# Fitting a minibinder to an outer-membrane lipoprotein carrier protein

A phenylalanine sits on a loop at this site on the target, the outer-membrane lipoprotein carrier protein of Piscirickettsiaceae, near strands bearing both hydrophobic and polar side chains. All structures and binding effects below were computed rather than measured.

Target: MRFRLKNKGNKLLNLQKIVIAMVIWGVSWPALSAKAELADLTDFVNNLQTFSASFEQIQPDETLFQKNLSTGDFVMQRPGLLRWVYKTPERQKIVSDGRNVWVYDEDLDQVTVQSLDRVEADFPLSWLLYQQPLSERFDIIVGEKKTGVSWYNLKPKQGTFFQSLEVAISHGRLVQIWMYQNADNVTKVTFNDIRQNQPVDLQQFEFTPPKGVDVIGQPLP

Starting binder, 65 residues: MKKKKINRLFLQLLLRLPFPVNGRWVKLTKEEKKEIFRRYEEAGGDVTLEDLKEMVKEVVEENGR

Here is the predicted structure of the unmutated complex.
């Protein structure tokens, strides 16, 4: 009842008090966060077959006064197929064709190749390439769910170059990965234009070293 | 696996990451990466993650950074 109410000279003040009380109560009422559910992570991992996205990667560099931003594309298909391409500022291609992993640094003009089974355990994202329980490789800590985004901390059971990963699941899709080398050095990857469990072009997982580039390592035939 | 040697392919991926040098997080230059690979090959790949961190520190300091 707005007012006609008319309380002489207090009509606007009464409305202001009602609005302030609603804002205070409203701010106090909705939970702004909740616990994530482990099932959202495990369902993602168990049901994943293909994933395609563009990405942005941010990492610290204290020799620069700006953010160190990289961009690129990521595509995978289980089992063992992967294409991770950095486009800017430094170009690097990482390709697994299911037998070998190829790493091509365009600025160093070199390719390194190794069989997939010899290197996959060292990659922070190897858990995406195979349908394996996460708990075999990680201790999992369920974090918060904020605005529809659920966070999980993955601590490796074996010593690695990173301390932990944090992964964000939103509506059944992997939207962010944060890799902690320590508390002060975090590489943050954000995925955009996500296509999950859609067909992908298998030619993306083929790699042929450019002509004249040094190739180091021994691929499986 | 606390003394695991770094595979050359994984080294190539790691060199994209920042490294701690004198209390700073430093990203390697192209020439610094080349020198790290040269030292890695001289060592016959007998390089742990701890060895790599020390090697990076040395190379960055030799470049006056």
């Amino acid at each position: 009842m707005r007012f006609r109410l008319k309380n002489k000279g207090n009509k606007l003040l009464n409305l202001q008090k009602i609005v302030i009380a609603m804002v205070i109560w409203g701010v106090s009422w909705p939970a702004l966060s909740a616990k994530a559910e482990l099932a959202d992570l495990t369902d993602f991992v168990n049901n994943l077959q293909t994933f395609s996205a563009s990405f942005e990667q941010i990492q610290p560099d204290e020799t620069l006064f700006q953010k160190n931003l990289s961009t690129g594309d990521f595509v995978m298909q289980r089992p063992g197929l992967l294409r991770w391409v950095y486009k800017t500022p430094e170009r690097q291609k990482i390709v697994s064709d299911g037998r070998n992993v190829w790493v091509y640094d365009e600025d160093l003009d070199q390719v390194t190749v190794q069989s997939l089974d010899r290197v996959e355990a060292d990659f922070p994202l190897s858990w995406l390439l195979y349908q394996q329980p996460l708990s075999e490789r990680f201790d999992i800590i369920v974090g918060e769910k904020k605005t529809g985004v659920s966070w999980y901390n993955l601590k490796p059971k074996q010593g690695t170059f990173f301390q932990s990963l944090e992964v964000a699941i939103s509506h059944g899709r992997l939207v962010q990965i944060w890799m902690y080398q320590n508390a002060d050095n975090v590489t943050k990857v954000t995925f955009n234009d996500i296509r999950q469990n859609q067909p992908v072009d298998l030619q993306q997982f083929e790699f042929t070293p450019p002509k004249g580039v040094d190739v180091i390592g021994q691929p499986l035939p | 696996m606390k003394k695991k040697k770094i595979n050359r392919l994984f080294l190539q991926l790691l060199l994209r990451l920042p490294f701690p040098v004198n209390g700073r997080w430093v990203k390697l230059t192209k020439e610094e990466k080349k020198e790290i690979f040269r030292r890695y090959e001289e060592a016959g790949g007998d390089v742990t993650l701890e060895d790599l961190k020390e090697m990076v520190k040395e190379v960055v300091e030799e470049n006056g950074r």

Each mutant was compared with its parent, the best design at that point. Substitutions are always in the binder, and the residues they contact belong to the target.

## Lys4Arg + Arg8Gln + Leu17Val

The binder was changed by Lys4Arg + Arg8Gln + Leu17Val, and predicted binding fell sharply. Arg4 kept the salt bridge to target Asp122, but Gln8, on the first helix, lost arginine's hydrogen bonds to Gln110 and Thr112. Val17 fell short of Phe161 and Met179. Either shortened side chain could have been responsible.

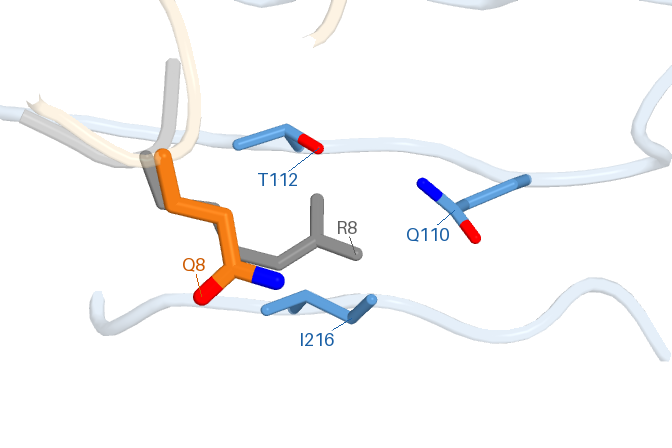
Arg8Gln near target Gln110, Thr112 and Ile216, with the old side chain gray, the new one orange and target residues blue. The close-ups each come from a single predicted structure, whose polar contacts are dashed; the discussion ignores those that don't recur across predictions.

## Trp25Leu

Trp25Leu was evaluated and was predicted to bind more strongly than the parent. This strand position kept its backbone hydrogen bonds to target Glu62 and its packing on Asn185, while exchanging Asn182 for Pro60 and Glu62. The smaller side chain may have settled more easily against this loop. The mutant became the parent.

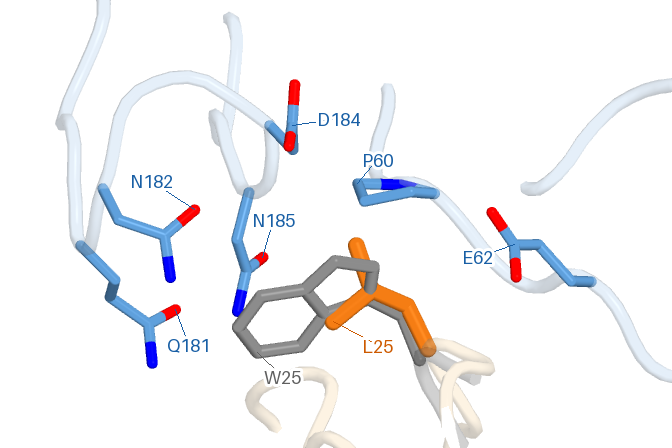
Trp25Leu with target Pro60, Glu62, Asn182 and Asn185.

## Asn7Gln + Gly23Ala + Phe37Leu + Arg65Gln

The binder carrying Asn7Gln + Gly23Ala + Phe37Leu + Arg65Gln fell far below the parent in predicted binding. It could not be placed reliably on the target, leaving the cause unclear. In the parent, Asn7 had rested on target Gln114 and Phe37 on Leu108 and Gln110, while the other two positions only grazed the surface.

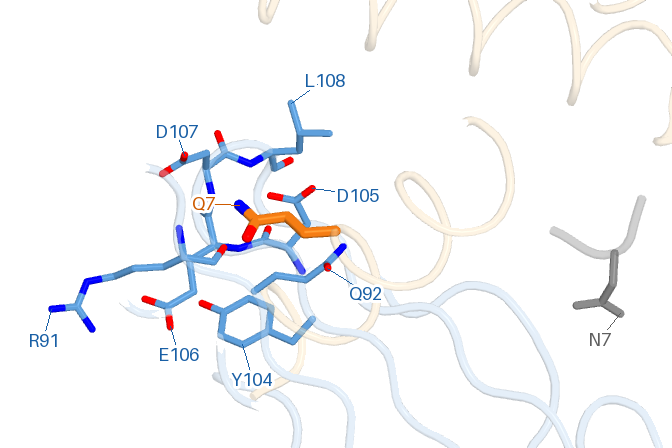
Asn7Gln, laid onto the parent's pose, with target Arg91, Gln92 and Tyr104 through Leu108.

## Phe10Tyr + Leu14Ser + Phe37Tyr

The Phe10Tyr + Leu14Ser + Phe37Tyr mutant's modelled binding greatly underperformed the parent's. Tyr10 still lay against target Asp122 and Phe161, but Ser14 lost Phe161 and Tyr37 lost Gln110. Binder Leu9 also slipped off Thr112 and Val113. Added polarity on the first helix's hydrophobic face may have loosened its fit.

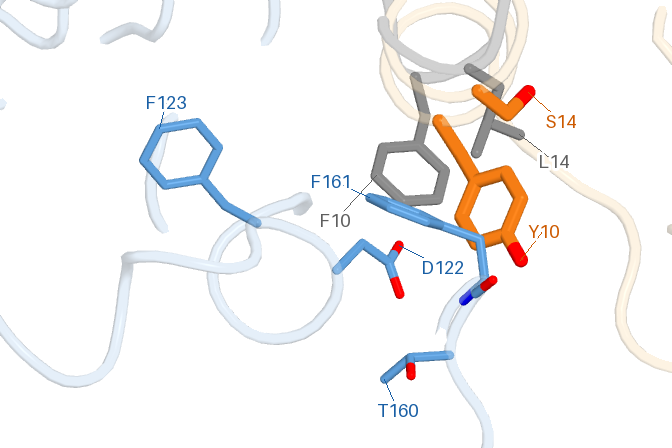
Phe10Tyr and Leu14Ser with target Asp122, Phe123, Thr160 and Phe161.

## Asn7His + Leu9Arg + Lys30Tyr + Phe37Val

As for Asn7His + Leu9Arg + Lys30Tyr + Phe37Val, the binder was predicted to bind much worse, with no dependable placement. Leu9 had packed against target Val101, Val103 and Phe123, where a charge would plausibly be costly. Tyr30 also replaced a lysine that had hydrogen-bonded to the Asp107 backbone.

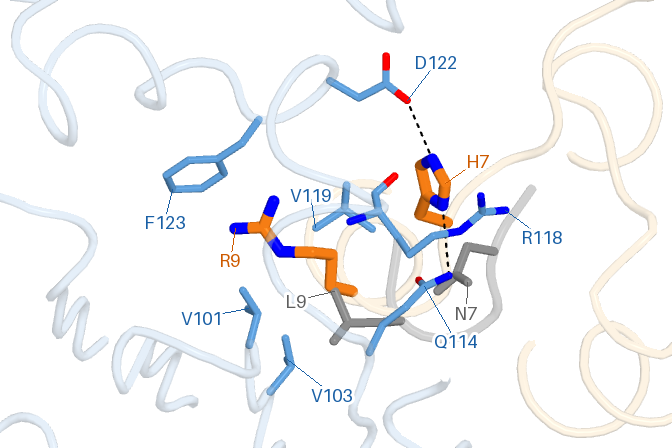
Leu9Arg and Asn7His with target Val101, Val103, Gln114, Val119 and Phe123.

## Leu9Val + Leu13Arg + Lys30Met + Arg65Phe

With Leu9Val + Leu13Arg + Lys30Met + Arg65Phe, engagement was expected to be severely impaired. The bound arrangement was again uncertain. Leu13 had occupied the hydrophobic patch of target Ile94, Val103 and Phe123, making arginine there a likely culprit, though it was not tested alone.

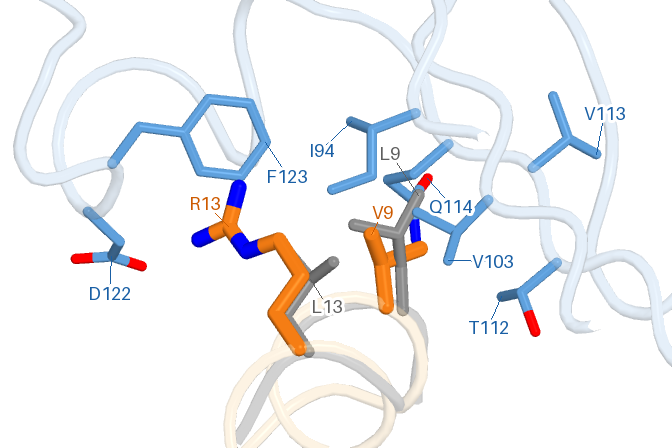
Leu9Val and Leu13Arg, laid onto the parent's pose, with target Ile94, Val103, Thr112 and Phe123.

## Leu13Met

The binder was changed by Leu13Met, with no net effect on predicted binding. Methionine covered the same target residues, Ile94, Val103 and Phe123, suggesting that the patch accepted either hydrophobic shape. The parent was retained.

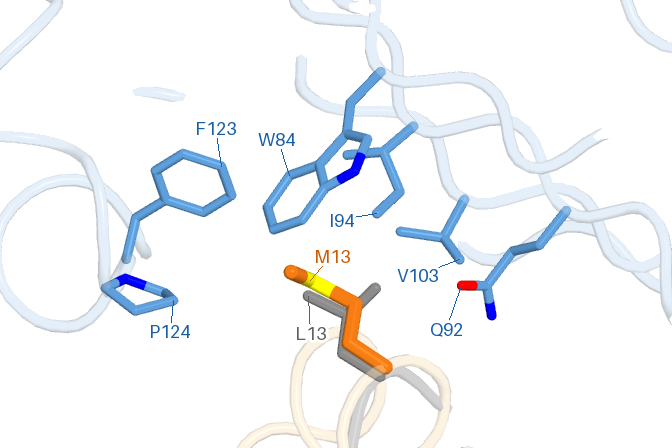
Leu13Met with target Ile94, Val103 and Phe123.

## Asn7Pro + Leu9Ala + Phe10Ile

Asn7Pro + Leu9Ala + Phe10Ile was evaluated, and its computed binding was stronger than the parent's. Pro7 moved from target Gln114 to Val119 and Phe161, and Ile10 added Val119 and Phe123 to phenylalanine's contacts. Ala9 gave up most of leucine's packing, but its backbone and that of binder Arg8 now hydrogen-bonded to Gln114. The start of the helix seemed to have reseated. All three substitutions were carried forward.

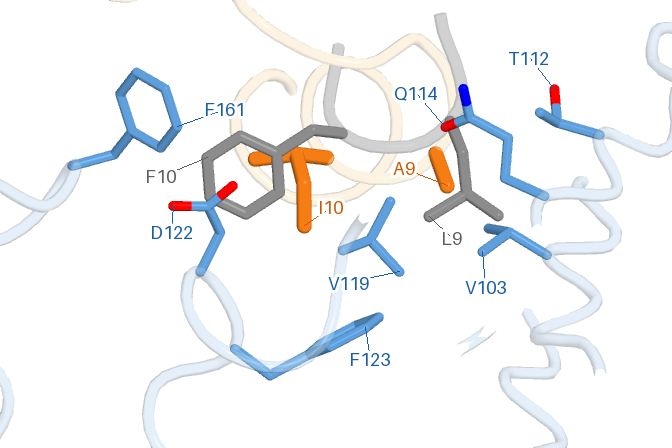
Leu9Ala and Phe10Ile with target Gln114, Val119, Asp122, Phe123 and Phe161.

## Ile6Leu + Ala9Ile + Arg24Asn + Lys27Ser

The binder carrying Ile6Leu + Ala9Ile + Arg24Asn + Lys27Ser underperformed the parent in predicted binding. Ile9 reached target Val101 and Val103, but binder positions 4, 6 and 7 all left Phe161, and the Arg8 backbone lost Gln114. Ser27 hydrogen-bonded to Asn68 instead of Gln59, while position 24 stayed peripheral. The extra packing apparently did not offset the losses.

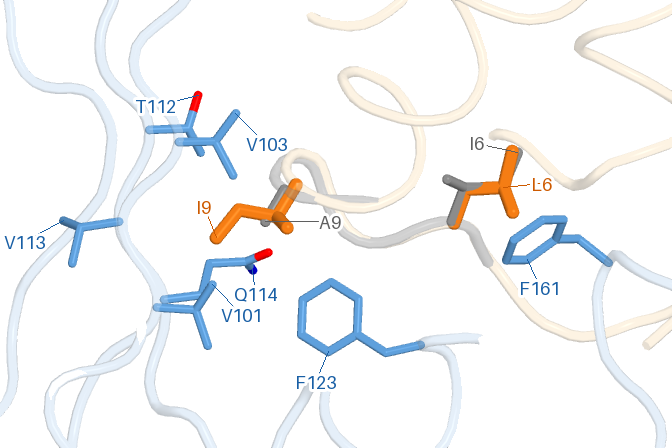
Ala9Ile and Ile6Leu with target Val101, Val103, Gln114 and Phe161.

## Pro20Arg

The Pro20Arg mutant's modelled binding paralleled the parent's. Proline had made no lasting contact from this strand position, whereas arginine hydrogen-bonded to the backbone of target Asp184. Binder Arg16 and Pro18 shed contacts, perhaps cancelling the gain. The parent stayed.

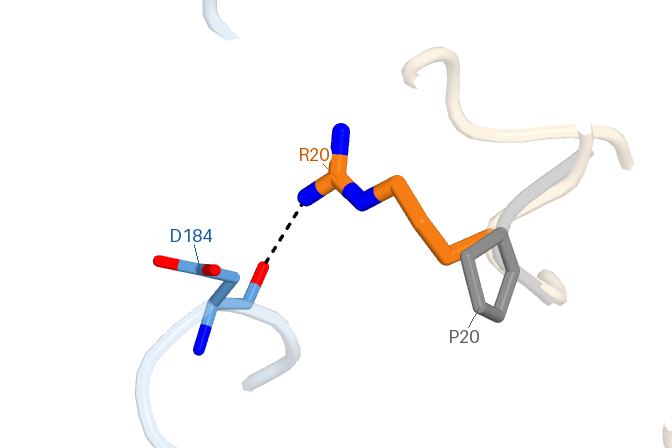
Pro20Arg with target Asp184.

## Lys2Ser + Leu13Met + Pro18Asp + Pro20Arg

As for Lys2Ser + Leu13Met + Pro18Asp + Pro20Arg, the binder ended up with better predicted binding. Ser2 stayed clear of the target, and Met13 regained Val103, which Leu13 no longer touched in the parent. Asp18 hydrogen-bonded to Asn68 and, through its backbone, to Gln59. Arg20 reached Asp184 and also formed a salt bridge with Asp61.

Leu13Met and Pro20Arg had each been neutral alone, so Asp18 or the combination may have made the difference. This mutant became the parent.

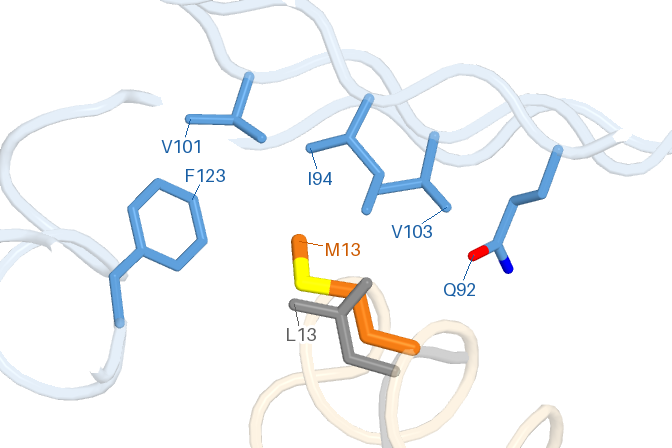
Leu13Met with target Ile94, Val101, Val103 and Phe123.

## Pro7Gly + Leu14Ala + Leu25Tyr + Lys33Glu

With Pro7Gly + Leu14Ala + Leu25Tyr + Lys33Glu, engagement was expected to be greatly impaired. Gly7 lost target Val119 and Phe161, and binder Lys4 and Ile6 also left Phe161, although Ala14 touched it. Tyr25 traded a backbone hydrogen bond to Asp61 for a bond to the Asp184 backbone. Glu33 brought negative charge near Asp105. Added flexibility and charge repulsion may both have contributed.

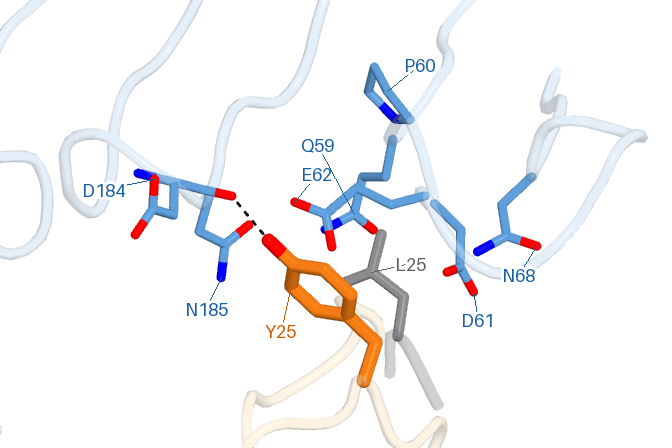
Leu25Tyr with target Gln59, Asp61, Asp184 and Asn185.

## Ile6Val + Ile10Tyr + Arg16Ala + Arg20Ile

The binder was changed by Ile6Val + Ile10Tyr + Arg16Ala + Arg20Ile, and a large drop in predicted binding followed. Val6 kept target Phe161, but Tyr10 lost Val119. Ala16 gave up arginine's packing on Tyr86 and its hydrogen bonds to the Thr88 and Glu90 backbones. Ile20 could not pair with Asp61. Removing both long hydrogen-bond donors probably accounted for part of the drop.

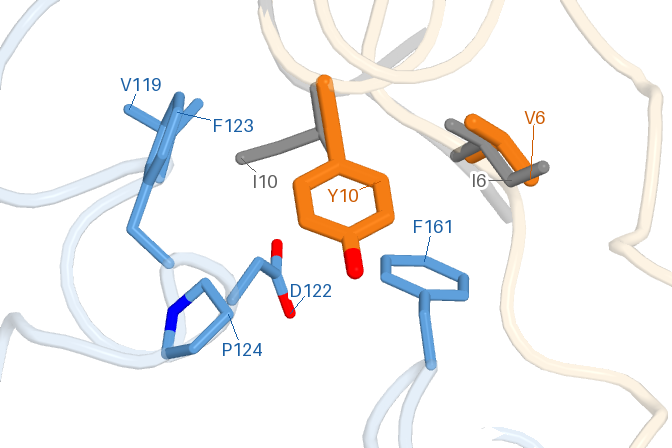
Ile10Tyr and Ile6Val with target Val119, Asp122, Phe123 and Phe161.

## Lys4Val + Ala9Ile + Gln12Ser

Lys4Val + Ala9Ile + Gln12Ser was evaluated and was predicted to bind more weakly than the parent. Val4 lost the salt bridge to target Asp122. Ser12 kept a hydrogen bond to Thr112 but no longer bonded to Asp105 or the Val103 backbone. Ile9 again packed broadly while binder Arg8 lost its backbone bond to Gln114, hinting that bulk here displaced the helix.

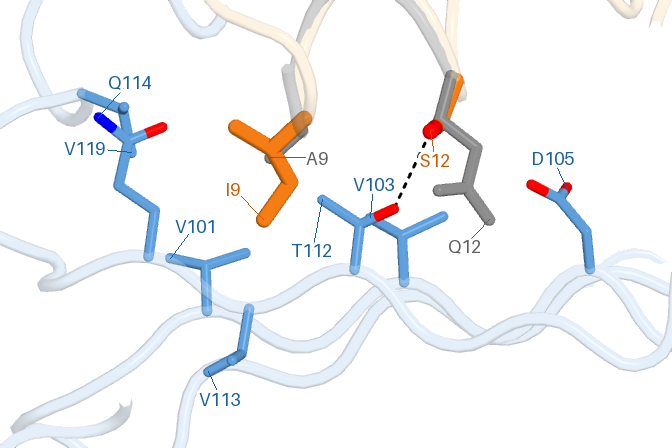
Gln12Ser and Ala9Ile with target Val101, Val103, Asp105, Thr112 and Gln114.

## Met13Ser + Leu25Phe + Phe37Tyr

The binder carrying Met13Ser + Leu25Phe + Phe37Tyr fell below the parent in modelled binding. Ser13 only brushed target Ile94 and Phe123, probably leaving that patch underfilled. Phe25 packed on Pro60, Glu62 and Asn185 but lost the backbone hydrogen bond to Asp61. Tyr37 kept Leu108 and added Gln110.

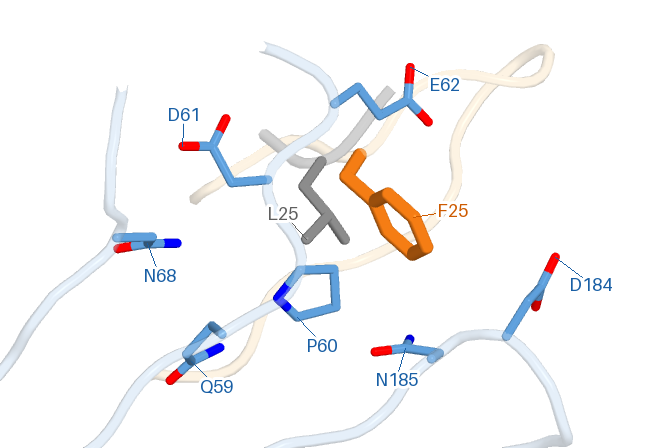
Leu25Phe with target Gln59, Pro60, Asp61, Glu62 and Asn185.

## The final design and the target's preferences

The best design combined Lys2Ser + Asn7Pro + Leu9Ala + Phe10Ile + Leu13Met + Pro18Asp + Pro20Arg + Trp25Leu. Its interface was confidently modelled, and it was predicted to bind far better than the starting binder.

Final binder: MSKKKIPRAILQMLLRLDFRVNGRLVKLTKEEKKEIFRRYEEAGGDVTLEDLKEMVKEVVEENGR

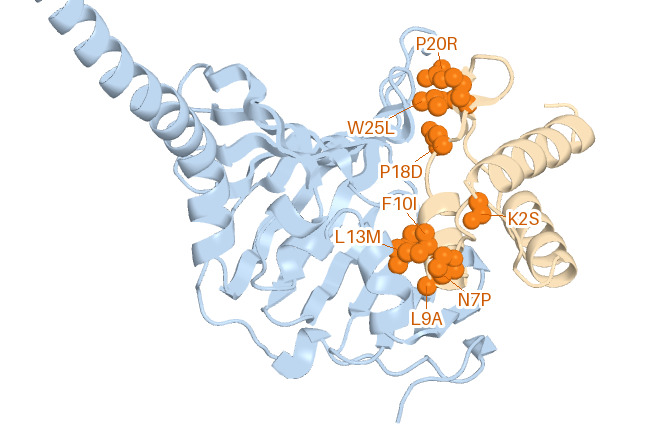
The final complex, with the target pale blue, the binder pale orange and side chains that differ from the start as orange spheres.

The predictions favored hydrophobic cover for target Phe161 and Val119, supplied by binder Ile6, Pro7 and Ile10, and leucine or methionine at position 13 against Ile94, Val103 and Phe123. Alongside Pro7 and Ile10, a small residue at position 9 appeared to suit the approach to Gln114. On the second helix, binder Phe37 and nearby lysines covered target Leu108.

Around this core, the favored designs had long polar side chains: Lys4 for target Asp122, Arg8 for Gln110 and Thr112, Gln12 for Asp105, and Arg16 for the Thr88 and Glu90 backbones. Binder Asp18, Arg20 and Leu25 engaged the target loops around Gln59, Asp61 and Asn68.

The predictions disfavored mutants with arginine at position 9 or 13, serine at 13, tyrosine at 10, aromatics at 25, glutamate near target Asp105, or shortened polar anchors. Of these preferences, only leucine over tryptophan at position 25 was isolated by a single substitution, and the rest remained inferences from combined changes.